A nanobody on a phosphopantetheine-binding protein: what each edit does at the interface

Some protein surfaces ask a binder to do two things at once. The patch here sets greasy side chains (phenylalanine, leucine, isoleucine) among charged ones, with aspartates on one side and lysines on another. A binder has to cover the greasy part without stranding a charge, and it has to meet each charge with its opposite.

The target is a phosphopantetheine-binding protein from Actinomycetes. Proteins of this family carry their cargo on a flexible phosphopantetheine arm attached to a serine. The binder is a nanobody, and both chains are numbered sequentially from their first residue. The structures and outcomes below are all computed, not measured: they are what a structure prediction model expects, and real binding may differ.

Target sequence: MDESKKVQTMESSPRSHSADLDFSGSADVLELVRSVWRDVLDFEPDDDIGFFDSGGDSHLLFVLVDRLSKASGQKLKTIEVLKADTVSGQADLLIRLRQAQPENSTDDS

Starting nanobody: QVQLQESGGGLVQAGGSLRLSCAASGTIFNVFYMGWYRQAPGKERELVASIIIGDRIYYADSVKGRFTISRDNAKNTVYLQMNSLKPEDTAVYYCAVLVTSEDDEYYLKEYWGQGTQVTVSS

In the starting model, the nanobody's first loop places F32 on the target's I79 and Y33 on its F52. In the second loop, I52 rests on the target's L82, I53 on K83 and Y58 on D53, while R56 forms salt bridges with D53 and D85. In the third loop, E105 pairs with the target's K77, Y106 lies on K77, L108 covers T78, and E110 hydrogen-bonds to S58. Each mutant below changes the running best, which at first is this starting design.

Would the Y33N mutant bind the target better or worse than the running best? Worse, by prediction, so Y33 stays. Y33 is an aromatic residue resting on the target's F52. With asparagine there, the model no longer settles on a trustworthy arrangement, so no new contacts can be read. A likely reason is that asparagine is smaller and more polar, and gives F52 less to lean on.

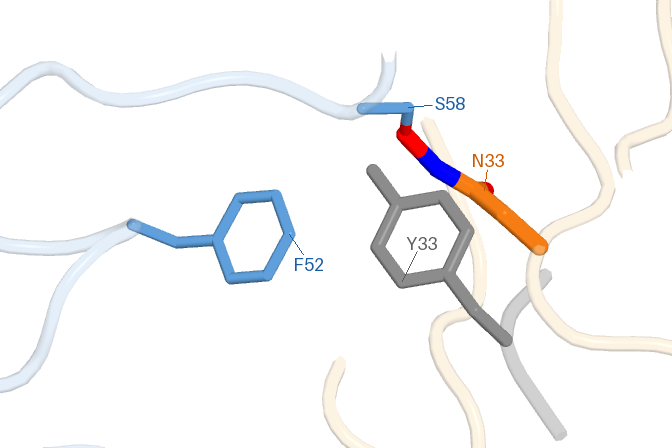
Close-up of Y33N, with the old side chain in gray, the new one in orange and the target's F52 and S58 in blue. Dashes in these pictures mark polar contacts in a single prediction; the text follows the consensus of the predictions, so the two can differ.

Do Y33I, R56K and L108F together strengthen the binding of the nanobody to the target? No, the predicted binding gets weaker, and none of the three is kept. Before the edits, Y33 covers the target's F52, R56 bridges D53 and D85, and L108 sits on T78. Afterwards the model is too unsure of the complex to show what replaces those contacts. The edits trade an aromatic for an aliphatic, one positive charge for another, and a leucine for a bulkier ring, and nothing here separates their effects.

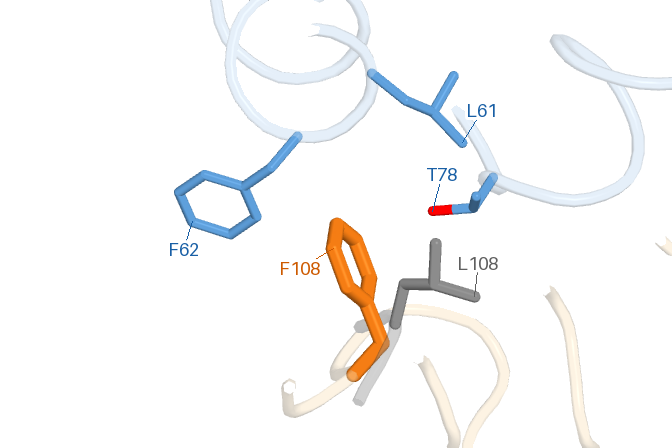
Close-up of L108F beside the target's L61, F62 and T78.

Would the nanobody bind better or worse after F32V, Y33P and Y58F? Worse, according to the model, and the running best is still the starting design. The three aromatics being replaced touch the target's I79, F52 and D53 respectively. The mutant's placement is again uncertain, so the fate of those contacts is unknown. Proline at 33 removes an aromatic ring and stiffens the loop, which may hurt, but the blame can't be assigned to one edit.

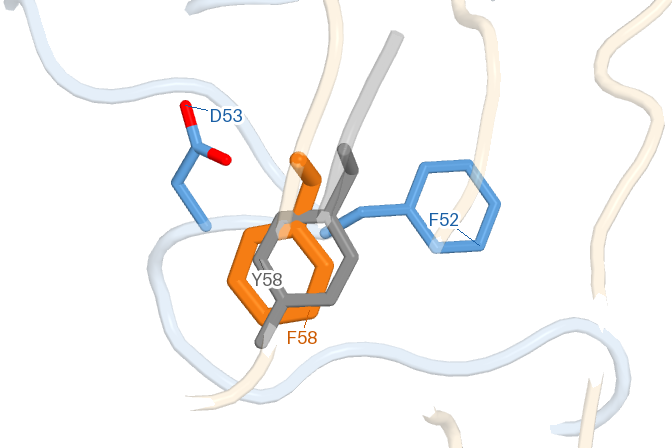
Close-up of Y58F near the target's F52 and D53.

Should F32V and I53E be avoided? No, the pair is predicted to improve binding, and both edits are carried forward. V32 still covers the target's I79 and now reaches L82 as well. At 53, isoleucine had been lying against the target's K83, and glutamate takes over that contact. The backbone of Y106 also gains a hydrogen bond to T78. A plausible reason is that a negative side chain suits a lysine neighbor better than a greasy one does, though the two edits arrive together and can't be credited separately.

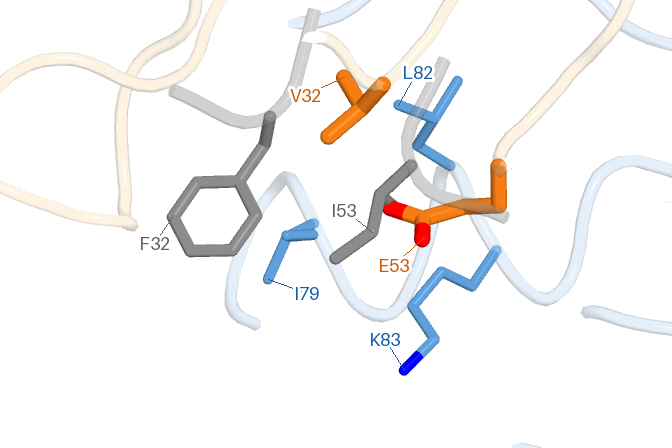
Close-up of F32V and I53E with the target's I79, L82 and K83.

Does the mutant with T100I and E110L still hold onto the target as well as before? No, it is expected to hold on less well, and T100 and E110 remain. In the running best both are light contacts, T100 grazing the target's I79 and E110 grazing S58. The model gives no dependable view of either replacement. Leucine can't offer the polar S58 a hydrogen bond from its side chain, which may matter, but the isoleucine could be at fault too.

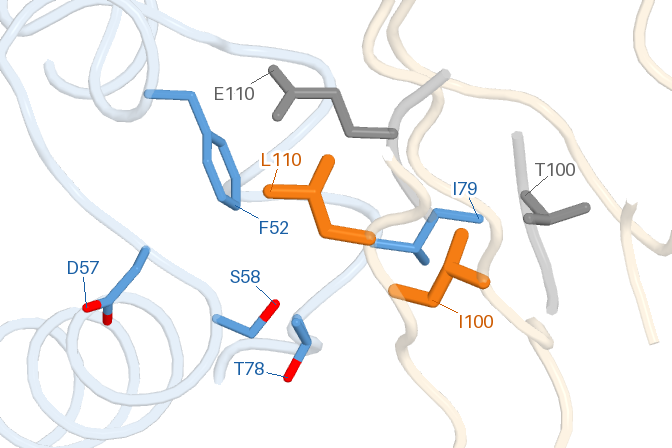
Close-up of T100I and E110L near the target's F52, D57, S58, T78 and I79.

Does L98A impair the binding of this nanobody to the target? Yes, binding is predicted to be impaired, and L98 stays. This third-loop leucine only brushes the target's F52 and S58, yet trimming it to alanine leaves the model without a reliable pose. The loss of greasy bulk near F52 is a reasonable suspect.

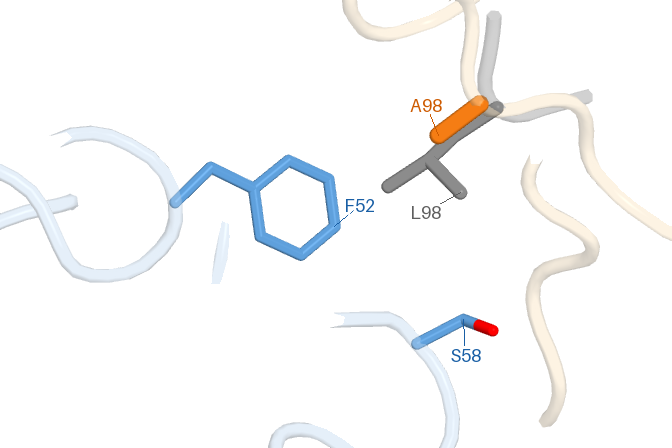
Close-up of L98A near the target's F52 and S58.

Would the mutant with I52R and Y107F bind the target better or worse than the running best? Worse, the model suggests, so neither edit is adopted. I52 sits on the target's L82, a greasy match, while Y107 has no lasting contact with the target. The modelled complex is too uncertain to show where the arginine goes. Placing a large charged side chain where isoleucine met leucine may be the cost, although Y107F changes at the same time.

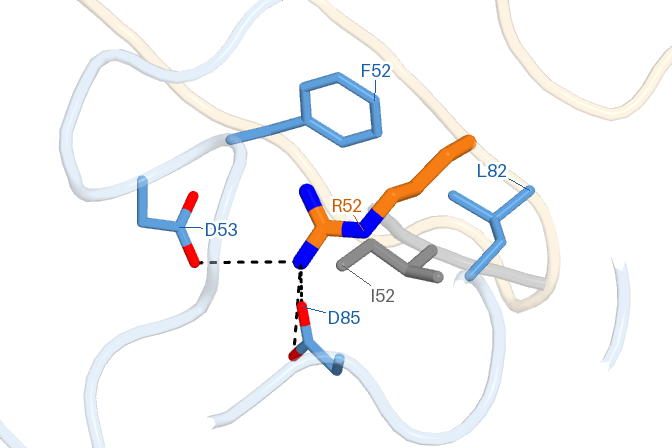
Close-up of I52R near the target's F52, D53, L82 and D85.

Do N30S, Y33R and L98V together strengthen the binding of the nanobody to the target? Yes, they strengthen it in the model, and all three join the running best. R33 keeps the contact with the target's F52 that tyrosine had and adds a salt bridge to D53. V98 now sits firmly on F52, where leucine only brushed it. Position 30 has no steady contact before or after. Elsewhere, I52 meets D85, L108 reaches I79, and the backbones of E105 and I79 hydrogen-bond. The new charge pair probably helps, but its share can't be isolated.

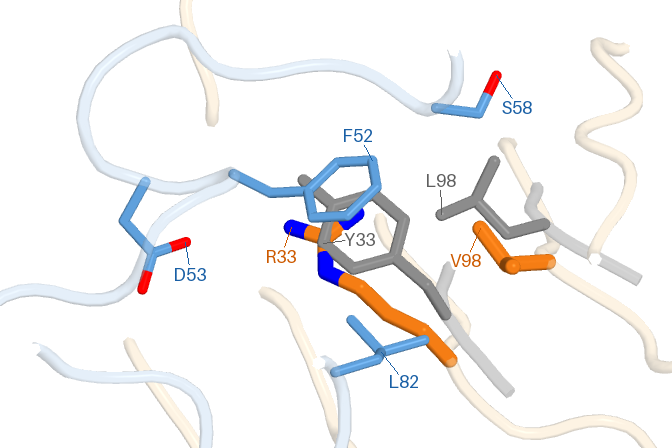
Close-up of Y33R and L98V with the target's F52, D53, S58 and L82.

Would the nanobody bind better or worse after L108V? Better, by prediction, and V108 is carried forward. Leucine had covered the target's T78, I79 and L82; valine keeps T78 and L82 and swaps I79 for L61. Around it, the side chain of E110 gains a hydrogen bond to the backbone of S58, and V32 moves from I79 to K83. As this edit stands alone, the gain belongs to it, perhaps because the smaller side chain lets the neighboring contacts settle.

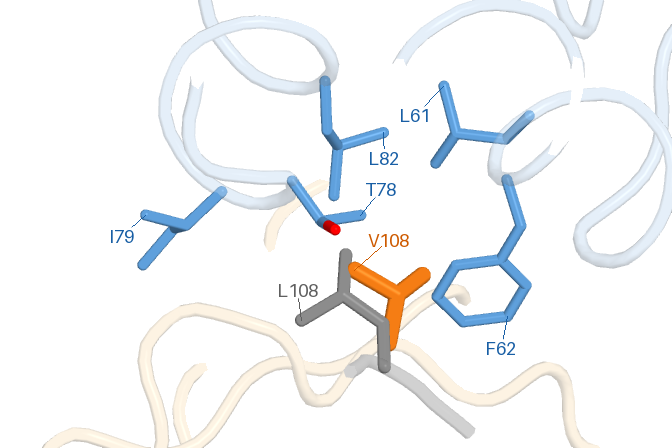
Close-up of L108V with the target's L61, F62, T78, I79 and L82.

Should V98L be avoided? Yes, predicted binding drops, and V98 is kept. This edit restores the original leucine, and its own contacts don't change: both side chains lie on the target's F52 and L82. The losses are nearby. E105 no longer pairs backbone to backbone with T78 and I79, and E110 loses its hydrogen bond to the side chain of S58. The extra bulk of leucine may disturb the loop, which would fit this pattern.

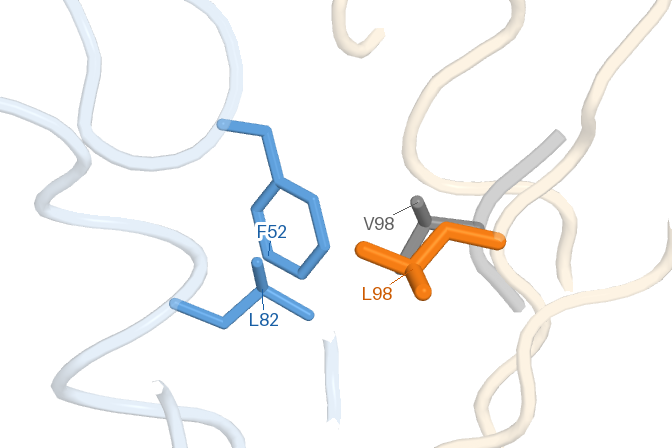
Close-up of V98L with the target's F52 and L82.

Does the mutant with E53D, Y106N and E110M still hold onto the target as well as before? No, it is predicted to hold on far less well, and all three edits are dropped. E53 had a salt bridge with the target's K83, while the shorter aspartate merely grazes it. N106 leaves K77 and forms hydrogen bonds with T78 instead. M110 stays on F52 but gives up D57 and its hydrogen bonds to S58. Lost charge pairing and lost hydrogen bonds both fit the large drop, in proportions that can't be told.

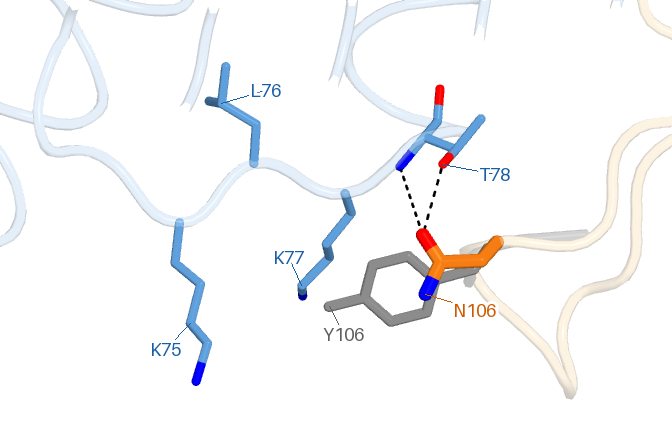
Close-up of Y106N near the target's K75, L76, K77 and T78.

Do E53F and E110V impair the binding of this nanobody to the target? Yes, the predicted damage is large, and both glutamates stay. F53 still lies on the target's K83 but can't form the salt bridge. V110 still touches F52 but loses D57 and the hydrogen bonds to S58. V32 also leaves K83, V98 leaves L82, and E105 loses its backbone pairing with T78. Both edits replace a negative side chain with a greasy one, which probably explains much of the drop, though not which edit costs more.

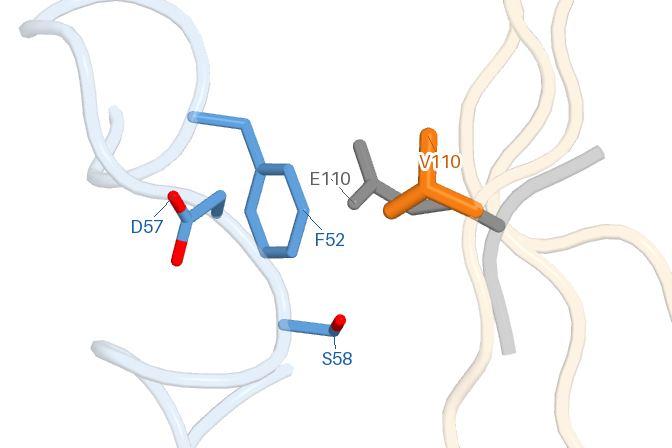
Close-up of E110V near the target's F52, D57 and S58.

Would the mutant with R56K and T100R bind the target better or worse than the running best? Far worse, in the model's estimate, so R56 and T100 remain. K56 still lies against the target's D85 but without arginine's salt bridge. R100 stays on I79, as threonine did. The whole nanobody shifts, and V32 loses K83 while V108 loses L61. A bulky charge against greasy I79 could be what pushes the binder aside, but the lysine may contribute.

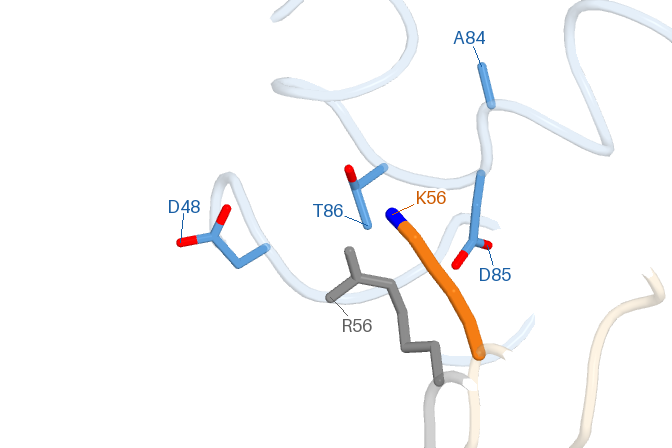
Close-up of R56K near the target's D48, A84, D85 and T86.

Do I52R and R56N together strengthen the binding of the nanobody to the target? No, binding is expected to get weaker, and neither is kept. The arginine has in effect moved: R52 forms salt bridges with the target's D53 and D85, while N56 has no steady contact where R56 had paired with D85. V32 also comes off K83. On contacts alone this looks like a fair exchange, so they don't fully explain the result.

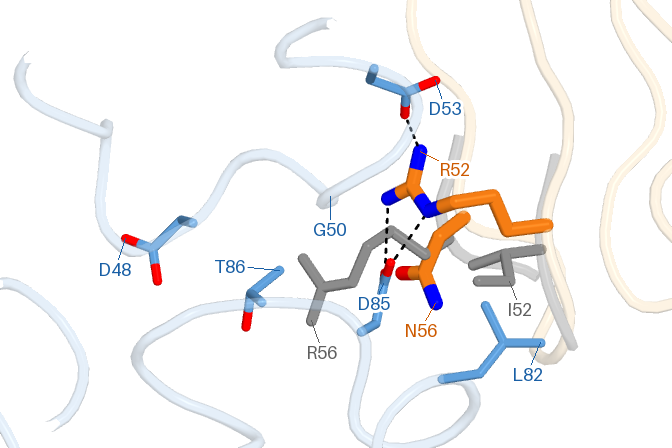
Close-up of I52R and R56N near the target's D48, G50, D53, L82, D85 and T86.

Would the nanobody bind better or worse after E105N? Worse, apparently, in the model, and E105 stays. Glutamate has a salt bridge with the target's K77, and its backbone pairs with those of T78 and I79. Asparagine only skims F62, K77 and T78. The disruption spreads, as Y58 leaves D53, Y106 leaves K77 and V108 leaves T78. Losing the hydrogen bonds that anchor the loop is a likely cause.

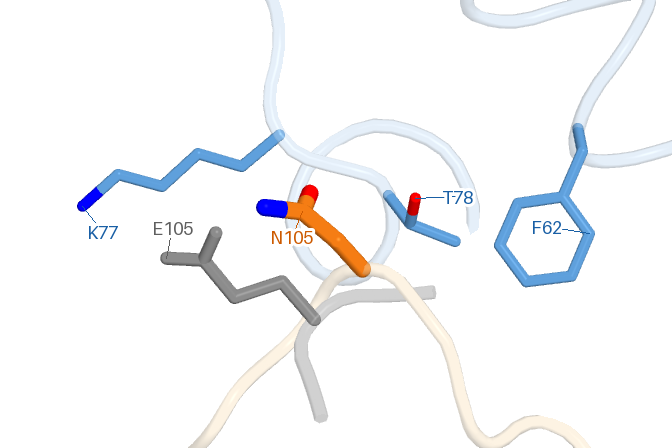
Close-up of E105N near the target's F62, K77 and T78, with the old binder laid onto the new pose.

Should E105D be avoided? Not necessarily; it is predicted to be neutral, and the running best keeps E105. The shorter aspartate loses the salt bridge with the target's K77 but still lies against it. Its side chain and backbone hydrogen-bond to T78, and its side chain also reaches the backbone of I79. V108 trades L82 for S58 and F62, while V98 leaves L82 and Y106 leaves K77. The new hydrogen bonds may offset what is lost.

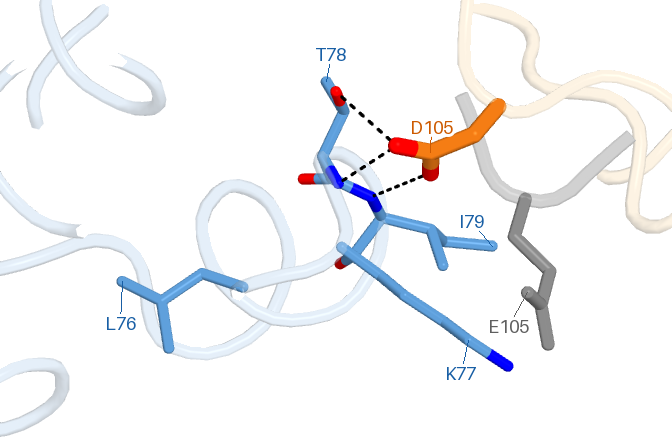
Close-up of E105D with the target's L76, K77, T78 and I79.

Does the mutant with V32Y and E105P still hold onto the target as well as before? Yes, and even better, by prediction, so both edits are carried forward. Y32 keeps valine's contacts with the target's L82 and K83 and adds a side-chain hydrogen bond to the backbone of L82. P105 gives up the salt bridge with K77 but still lies on it, and keeps the backbone pairing with T78 and I79. Some contacts go: I52 leaves D85 and V98 leaves L82. The tyrosine's added hydrogen bond is a plausible source of the gain, but the proline can't be ruled out.

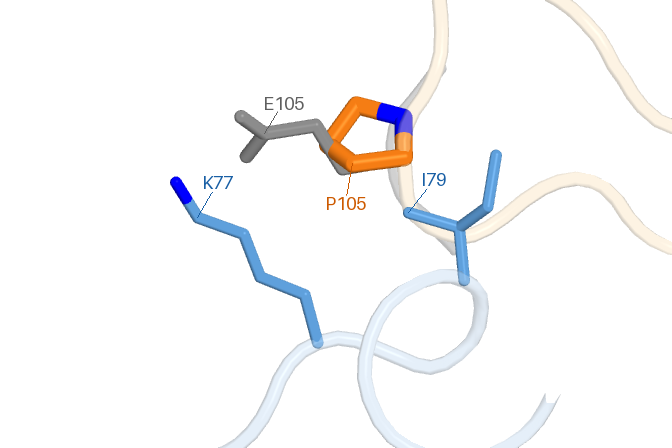
Close-up of E105P with the target's K77 and I79.

This last mutant is the best design overall, predicted to bind far better than the start. It carries N30S, F32Y, Y33R, I53E, L98V, E105P and L108V.

Final nanobody: QVQLQESGGGLVQAGGSLRLSCAASGTIFSVYRMGWYRQAPGKERELVASIIEGDRIYYADSVKGRFTISRDNAKNTVYLQMNSLKPEDTAVYYCAVVVTSEDDPYYVKEYWGQGTQVTVSS

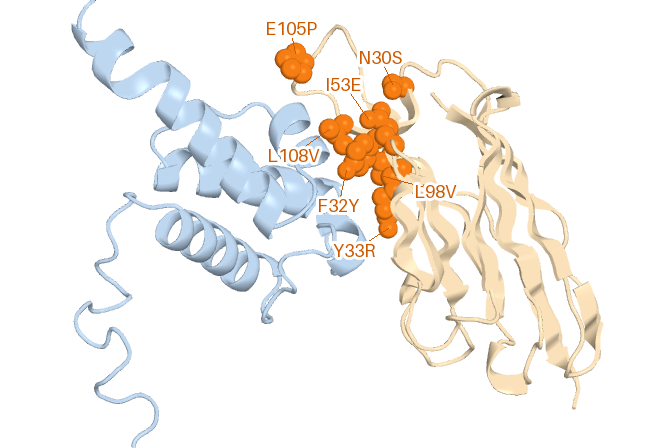
The whole final complex, with the target in pale blue, the binder in pale orange and the side chains that differ from the start as orange spheres.

What does this target want from a binder? The predictions favor matching its charges first. Near the target's D53 and D85, they favor arginine at 33 and 56: asparagine, isoleucine and proline at 33 all fare worse, as do the mutants with lysine or asparagine at 56, though most of these came with other edits. Near K83, glutamate at 53 looks best, and mutants with aspartate or phenylalanine there fall far behind, again in company. E110 seems worth keeping for its hydrogen bonds to S58, since every mutant with a greasy side chain there does worse.

The greasy patch favors modest size. Valine beats leucine at both 98 and 108 when tested alone, and alanine at 98 appears too small. At 32, a side chain that covers L82 serves well, and tyrosine can add a hydrogen bond. At 105 the charge seems dispensable, while hydrogen bonds to T78 and I79 do not: aspartate and proline keep such bonds, and asparagine loses them.

What to avoid, on these predictions, is arginine at 52 or 100, greasy replacements for the glutamates at 53 and 110, and extra bulk at 98. The warnings about 52 and 100 are the less certain ones, because those edits were never tried alone.